The target is an aspartyl-phosphate phosphatase Spo0E family protein from an Anaerolineae bacterium: MSETQGTISLKIARLEQQLKILSLQKQLSNNYPDHQAQLISKELTAQLQLQQMIEFRDKVYAPVNRQ

The starting binder is an antibody Fv, numbered sequentially along each chain: VH: QVQLVQSGAEVKKPGASVKVSCKASGYNITDYIIHWVRQAPGQGLEWMGNIFPRLGTTNYAEKFKNRVTMTRDTSISTAYMELSRLRSDDTAVYYCARGKFPPALAYWGQGTLVTVSS VL: DIVMTQSPLSLPVTPGEPASISCRSSQNLLSSDGNTLFEWYLQKPGQSPQLLIYKVSNRASGVPDRFSGSGSGTDFTLKISRVEAEDVGVYYCFQWSFIPATFGQGTKVEIK

Predicted starting complex, target first:
């Protein structure tokens, strides 16, 4: 076990914060298309990493299907 | 298991707006990106944009950026795509689709026909 | 935007014969993460599209092994080793390595 549930939760929170920051930076870059393209690429990477962390957490810690 | 059920067909006049819904079941809607794809009659598939429902953040194809709004209501597990200032060439079937890392579009809604005519 | 160009656009086939569809991207689809998010979709007549291949060469669940994907960089290929009648429809390549995500224009496969 290389990661605890607490460690995974911290990584998820960091990715969410990164995504919030990227969203603001994207809004400020509307007049700079090359810079905005770089920000969108970083956003996609962070979104995919977040999905990966959520799937890992769900497989390892058998999440409750409470919706 | 995973299912995406879309709202029914719509007939609109030019200049109106349409809002298509996509209800997700069998998973937590906040966990995965939802894409919107359209297909005009006899034409190919066209990516419109996506939404990450956890944060509500979106990316739109440039063609639609000034006319499309993608939203969600996580309390009812539903994503929305609204297209405004409709014109006749917006007549198409509109799909929602969800993936995982990867693929992007593993699960597709049944499609919603929007007809724009005078 | 990344342009995805399919060839051929129309592909009449005889059942039992192989088929091959090419897709070229206007730029390299290898992202800085080392991922090539390239996929193949089939839309059978009257249906929603369905996933065939993801990440260049991985078959989706339930897809027969007569379908295979290959390629890298800007050149990608879908092969059907022996076409069956149920394989008719329009095949689309799709990339999402970079946003905006883009589809190819489609290849219509039909029995001649």
């Amino acid at each position: 076990m290389s990661e605890t549930q607490g460690t995974i939760s911290l990584k998820i929170a960091r990715l969410e914060q990164q995504l919030k920051i990227l969203s603001l930076q994207k809004q400020l870059s509307n007049n700079y298309p090359d810079h905005q393209a770089q920000l969108i690429s970083k956003e996609l990477t962070a979104q995919l990493q977040l999905q990966q962390m959520i799937e890992f957490r769900d497989k390892v810690y058998a999440p409750v299907n409470r919706q | 298991q995973v299912q995406l059920v879309q709202s029914g067909a719509e007939v609109k006049k030019p200049g109106a707006s349409v809002k298509v819904s996509c209800k997700a079941s069998g998973y937590n809607i906040t966990d995965y990106i939802i894409h919107w794809v359209r297909q005009a009659p006899g034409q190919g598939l066209e990516w419109m944009g996506n939404i990450f429902p956890r944060l509500g953040t979106t990316n739109y194809a440039e063609k639609f950026k000034n006319r499309v709004t993608m939203t969600r209501d996580t309390s009812i597990s539903t994503a929305y795509m609204e297209l405004s200032r409709l014109r006749s060439d917006d007549t198409a079937v509109y799909y929602c689709a969800r993936g995982k890392f990867p693929p992007a579009l593993a699960y597709w809604g049944q499609g919603t026909l929007v007809t724009v005519s005078s | 935007d990344i342009v995805m160009t399919q060839s051929p656009l129309s592909l009449p086939v005889t059942p039992g014969e192989p088929a091959s569809i090419s897709c070229r991207s206007s730029q390299n689809l290898l992202s800085s993460d080392g991922n090539t998010l390239f996929e193949w979709y089939l839309q059978k007549p009257g249906q929603s599209p369905q996933l065939l291949i993801y990440k260049v060469s991985n078959r989706a669940s339930g897809v027969p092994d007569r379908f295979s994907g290959s390629g890298s960089g800007t050149d990608f290929t879908l092969k059907i080793s022996r076409v069956e009648a149920e394989d008719v429809g329009v095949y689309y390549c799709f990339q999402w390595s970079f946003i905006p995500a883009t589809f190819g224009q489609g290849t219509k496969v039909e029995i001649k």

The site is almost entirely helical, spanning target E16 to D58. It mixes hydrophobic side chains (L19, I40, L44, L48, L50, I54) with polar and charged ones (E16, K26, E43, T45, Q47, Q51, E55). All structures and outcomes here are computed predictions, judged at the interface, rather than measurements.

The first step makes heavy-chain N28L+F101L and light-chain D33S. Compared with the starting binder, this variant shows a predicted gain in affinity. Heavy-chain L28 reaches target R66, where asparagine had no stable partner. Heavy-chain L101 keeps the phenylalanine's contact with target L48 and trades Q52 for Q51. Light-chain S33 gives up a hydrogen bond to target T45. The separate effects are unknown, and all three mutations pass into the current lead.

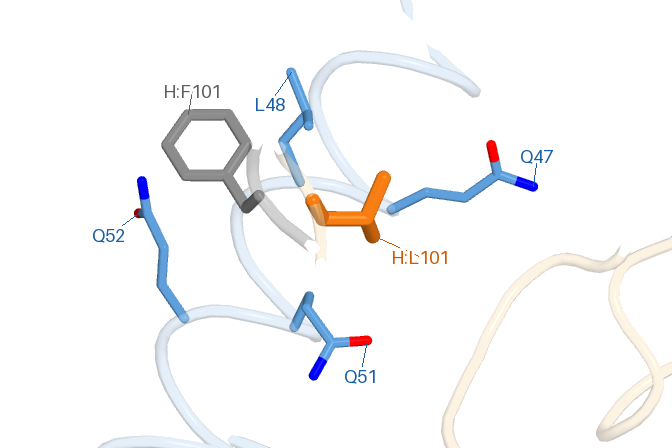
Heavy-chain F101L is shown beside target Q47, L48, Q51 and Q52, with the old side chain gray, the new one orange and target residues blue. Only one of the repeated predictions is pictured each time, with dashes for its possible hydrogen bonds; some don't hold up in repeat predictions, and the text doesn't count them.

Next comes heavy-chain R54K+L55I+R98Y. Predicted binding is severely impaired. In the current lead, heavy-chain R54 forms a salt bridge with target E16, heavy-chain L55 rests against target L19 and K20, and heavy-chain R98 has no lasting target contact. The variant cannot be placed reliably, so the cause is unclear, though even conservative swaps alter reach and branching.

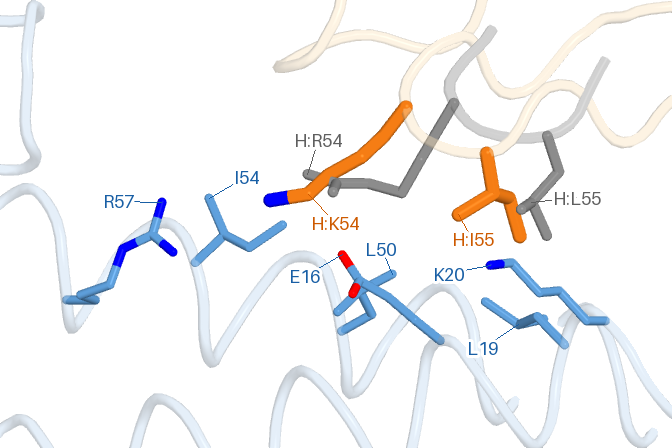
Heavy-chain R54K+L55I is shown with target E16, L19, K20, L50, I54 and R57.

Heavy-chain I33L+T57S+K100R is then combined with light-chain S33D. This variant is modelled to bind more strongly than the current lead, and replaces it. Heavy-chain R100 makes a salt bridge with target E55, which lysine only grazed, and the restored light-chain aspartate recovers its hydrogen bond to target T45. These polar pairings plausibly help, since the contacts at heavy-chain positions 33 and 57 stay the same.

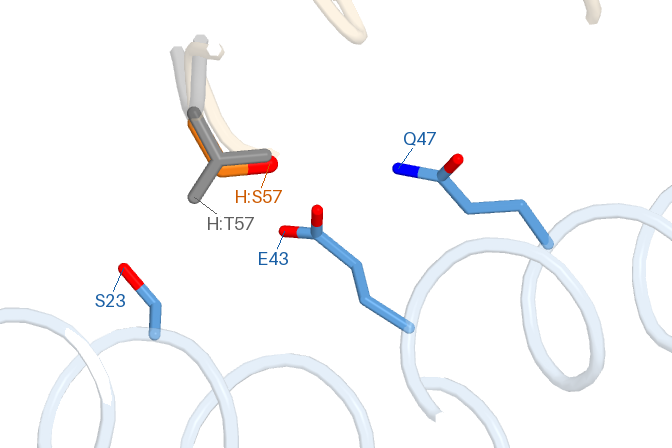
Heavy-chain T57S is shown near target S23, E43 and Q47.

The following step is heavy-chain I29F+A106P. This binder should hold the target more tightly than the current lead, and both mutations are kept. Neither position steadily touches the target before or after, so the effect is probably indirect, perhaps through loop shape. Heavy-chain P103 takes over target L48, heavy-chain L101 shifts to target E55, and heavy-chain R100 loses its salt bridge.

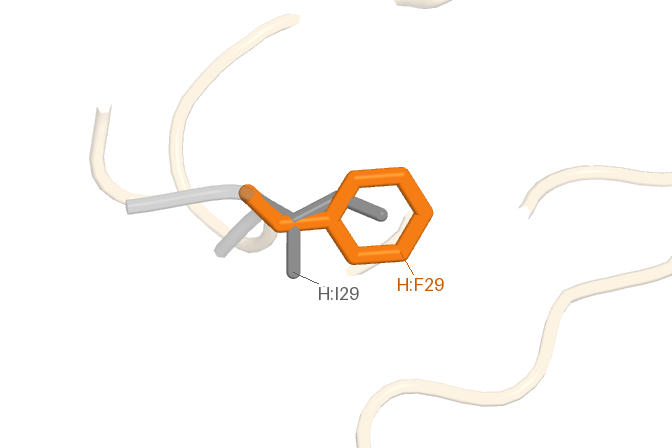
Heavy-chain I29F is shown with no target residue close enough to draw.

Heavy-chain L28N is now paired with light-chain A60F. The variant is expected to gain affinity, and becomes the current lead. Restoring the asparagine removes what has become a glancing contact with target R66, and light-chain position 60 has no stable target partner in either form. The contacts do not explain this gain.

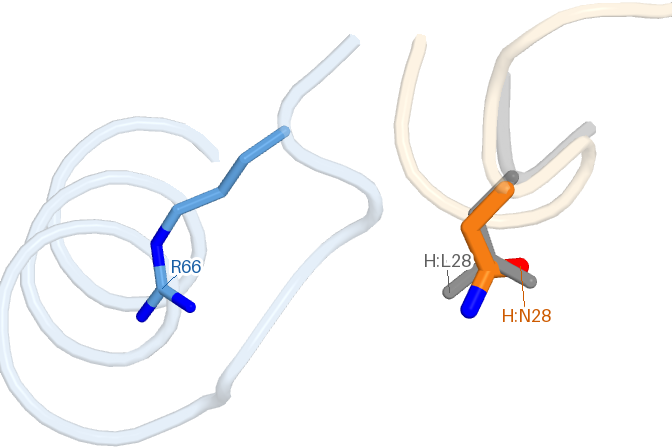
Heavy-chain L28N is shown beside target R66.

Another step joins heavy-chain L101F to light-chain W96Y. Relative to the current lead, the binder shows a computed loss of affinity and is dropped. Heavy-chain F101 still lies against target Q51 and Q52, but meets E55 through a backbone hydrogen bond instead of packing. Light-chain Y96 covers target L44, as tryptophan did, while target Q47 passes from heavy-chain F52 to heavy-chain L33. A preference for leucine over phenylalanine would fit the first step too, but neither step isolates it.

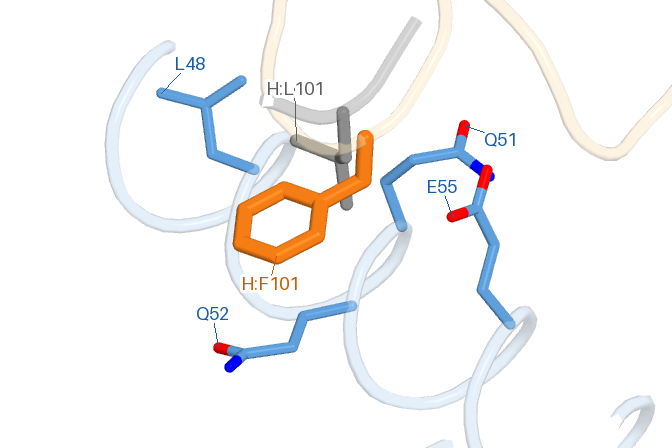
Heavy-chain L101F is shown among target L48, Q51, Q52 and E55.

Heavy-chain Y32K+L55G+S57Q+L101R follows. Modelled binding is greatly weakened, and no dependable complex emerges. The mutations remove the tyrosine that lies on target Q51 and hydrogen-bonds to E55, along with the leucines facing target L19 and Q52. Losing so much packing may outweigh any attraction between the new positive charges and target E55.

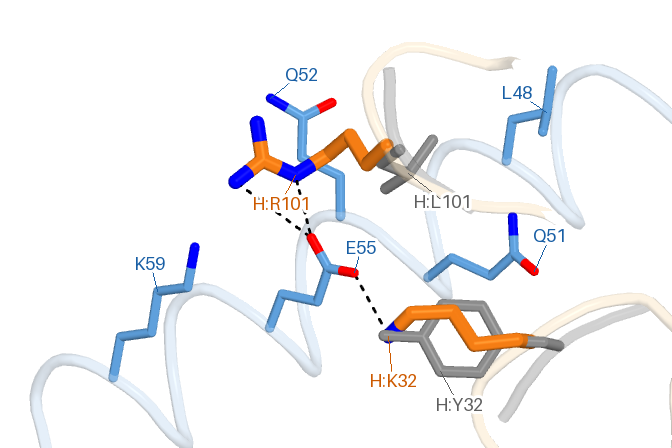
Heavy-chain Y32K+L101R is shown with target L48, Q51, Q52, E55 and K59.

The next variant carries heavy-chain D31N+L101T and light-chain L37I. It is predicted to bind about as strongly as the current lead, which stays. Heavy-chain N31 still contacts target I54 while removing a negative charge near target D58. Heavy-chain T101 hydrogen-bonds to target Q51 and retains Q52, but leaves E55. Light-chain position 37 remains peripheral. These effects may be small, or may cancel.

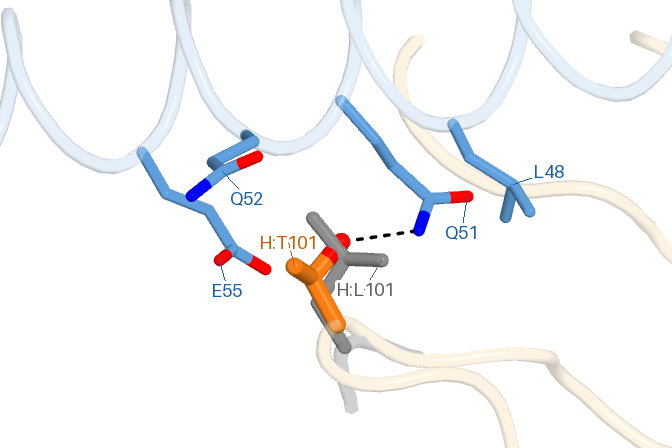
Heavy-chain L101T is shown facing target L48, Q51, Q52 and E55.

Heavy-chain Y32S+S57P comes with light-chain D33N. This binder should hold the target far less tightly than the current lead. Heavy-chain S32 hydrogen-bonds to target Q51, but the ring's packing and the bond to target E55 are gone. Light-chain N33 preserves the bond to target T45. The proline still only skims the target but may distort its loop, where heavy-chain R54 now meets target I54 and nears the like charge of target R57.

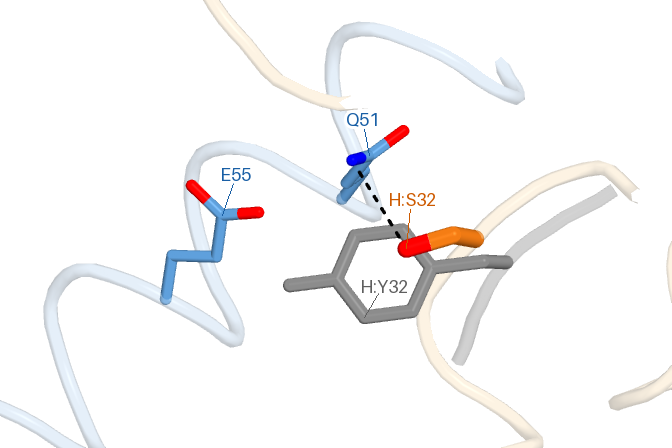
Heavy-chain Y32S is shown beside target Q51 and E55.

Heavy-chain F52S is tried with light-chain L37M+I99A. The variant is expected to lose much of its affinity. In the current lead, heavy-chain F52 spans target L19, Q47 and L50, and light-chain I99 covers target I40. Serine and alanine are probably too small to bury these surfaces, although there is no trustworthy structure to check.

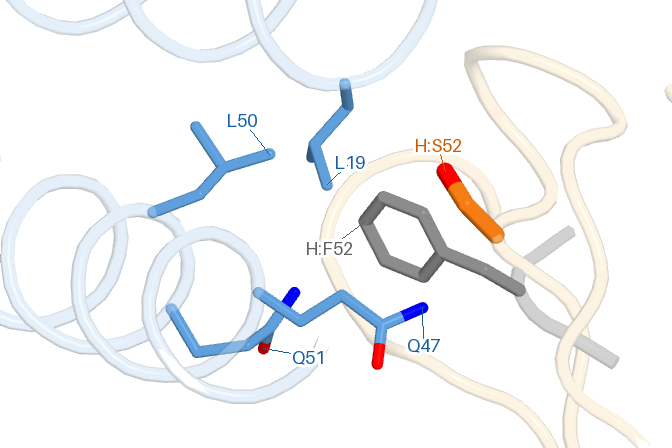
Heavy-chain F52S is shown with target L19, Q47, L50 and Q51.

Then comes heavy-chain L55F+L105M. Against the current lead, it shows a large predicted loss of affinity. Heavy-chain F55 adds target E16 to the leucine's contacts, and heavy-chain position 105 stays out of the interface. However, heavy-chain F52 loses target L19 and Q47, and target E55 exchanges packing with heavy-chain L101 for a salt bridge with heavy-chain R100. The bulkier ring may gain its contact by displacing more useful ones.

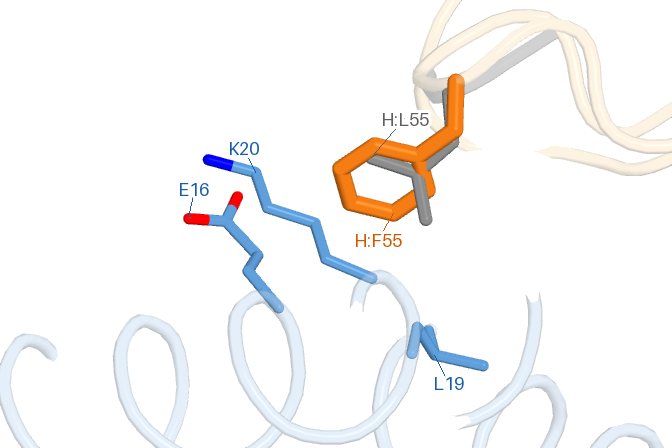
Heavy-chain L55F is shown against target E16, L19 and K20.

The next step makes heavy-chain D31K+Y32T. Computed binding is much poorer. The lysine keeps contact with target I54 and removes the like-charge pairing with target D58, which looks helpful in isolation. The threonine, though, reaches only target Q51, giving up the tyrosine's hold on E55, a likely cost. Heavy-chain L101 and P103 also lose target E55 and L48 respectively, and the returning heavy-chain R100 salt bridge does not compensate.

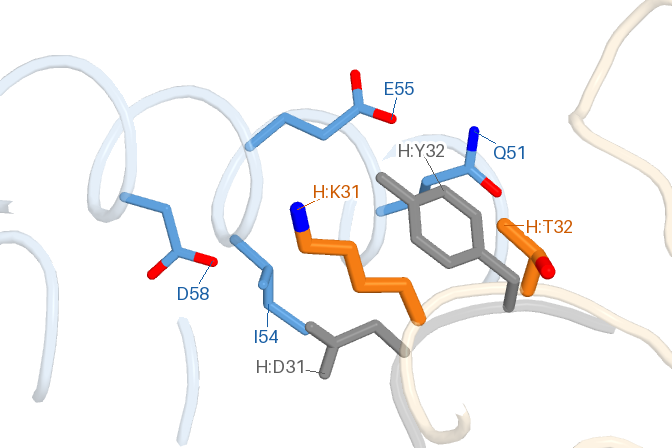
Heavy-chain D31K+Y32T is shown with target Q51, I54, E55 and D58.

Heavy-chain L55R+N59R is assessed next. It is modelled to bind far less strongly than the current lead, with no reliable placement. The original asparagine hydrogen-bonds to target K26 and E43, and the leucine lies against target L19 and K20. Long, positive side chains near these target lysines could bring both crowding and repulsion.

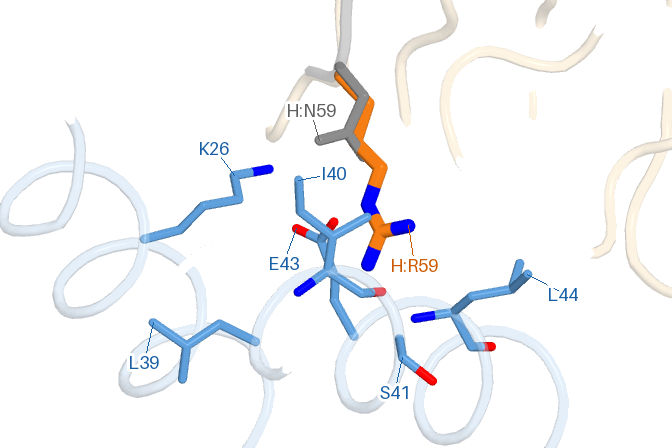
Heavy-chain N59R, laid onto the earlier design's pose, is shown with target K26, L39, I40, S41, E43 and L44.

Heavy-chain S57A+L101M follows. This binder should hold the target about as tightly as the current lead, and is not carried forward. Alanine just brushes target E43, suggesting that the serine hydroxyl contributes little. Flexible, nonpolar methionine keeps leucine's contacts with target Q51, Q52 and E55 and adds L48, with no net benefit for the pair.

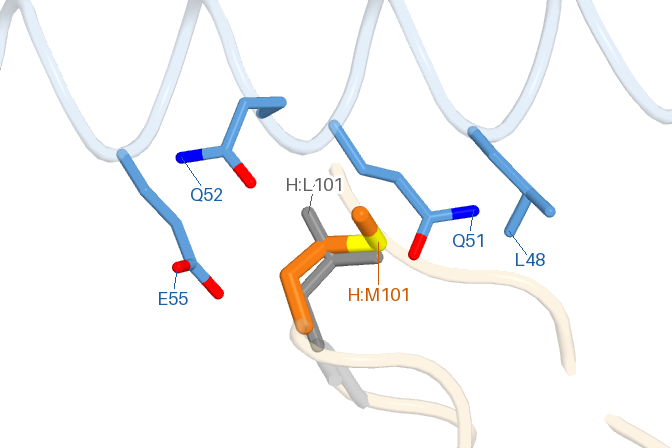
Heavy-chain L101M is shown among target L48, Q51, Q52 and E55.

Another step makes heavy-chain Y32L+L33P+R54E+L101H. The variant is expected to lose affinity sharply, and its position on the target is uncertain. Glutamate would face target E16 with a like charge, and leucine cannot supply the tyrosine's hydrogen bond to target E55. Proline may also strain the backbone, so no single mutation can be blamed.

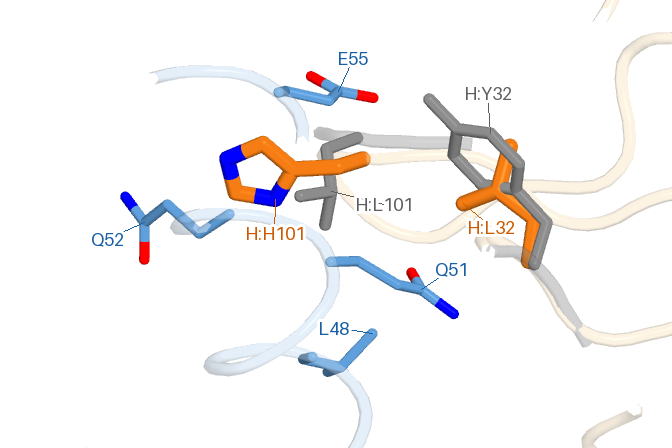
Heavy-chain Y32L+L101H, laid onto the earlier design's pose, is shown with target L48, Q51, Q52 and E55.

Heavy-chain F52Y+R100K is then tested. Compared with the current lead, it shows a predicted loss of affinity. Tyrosine contacts target L19, Q47 and L50 just as phenylalanine does, while lysine loses arginine's faint touch on target Q51. Burying a hydroxyl beside leucines could be costly, but the contacts do not settle the cause.

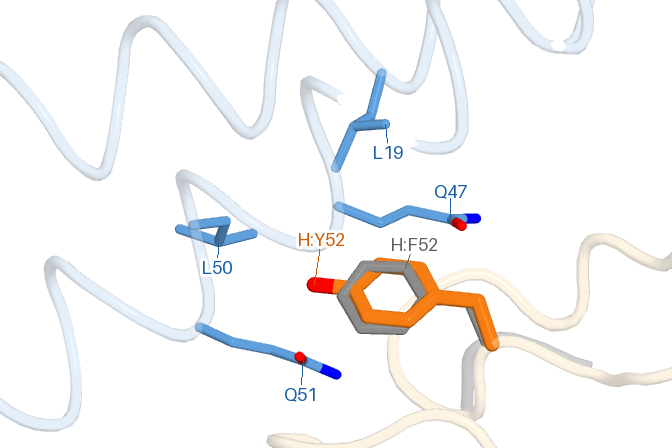
Heavy-chain F52Y is shown with target L19, Q47, L50 and Q51.

The best design overall is the one reached at the fifth step: VH: QVQLVQSGAEVKKPGASVKVSCKASGYNFTDYLIHWVRQAPGQGLEWMGNIFPRLGSTNYAEKFKNRVTMTRDTSISTAYMELSRLRSDDTAVYYCARGRLPPALPYWGQGTLVTVSS VL: DIVMTQSPLSLPVTPGEPASISCRSSQNLLSSDGNTLFEWYLQKPGQSPQLLIYKVSNRFSGVPDRFSGSGSGTDFTLKISRVEAEDVGVYYCFQWSFIPATFGQGTKVEIK

It carries heavy-chain I29F+I33L+T57S+K100R+F101L+A106P and light-chain A60F. Its interface is confidently modelled, and its predicted binding is far better than that of the starting binder.

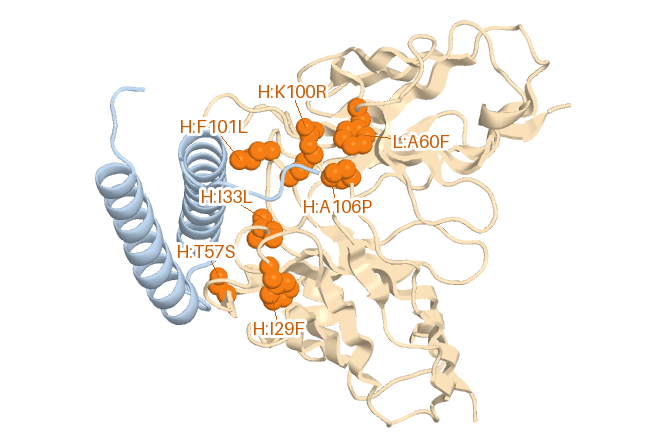
The whole final complex is shown with the target pale blue, the binder pale orange and side chains that differ from the start as orange spheres.

For this target, the predictions favor well-fitted packing bordered by matched polar groups, with the caution that every mutation was tested alongside others. On the heavy chain, that means phenylalanine at 52 and leucine at 55 around target L19, and tyrosine at 32 across target Q51 and E55. Heavy-chain R54 supplies a positive charge for target E16, while heavy-chain N59 bonds to target K26 and E43. Heavy-chain position 101 suits leucine, with methionine or threonine apparently tolerated, and heavy-chain P103 covers target L48. Light-chain W96 and I99 provide hydrophobic cover for target L44 and I40, and light-chain D33 hydrogen-bonds to target T45.

The predictions disfavor combinations that replace heavy-chain Y32, F52, R54 or L55, even conservatively, or that put arginines beside the target's lysines. They also argue against accepting a new contact or salt bridge at the expense of established packing.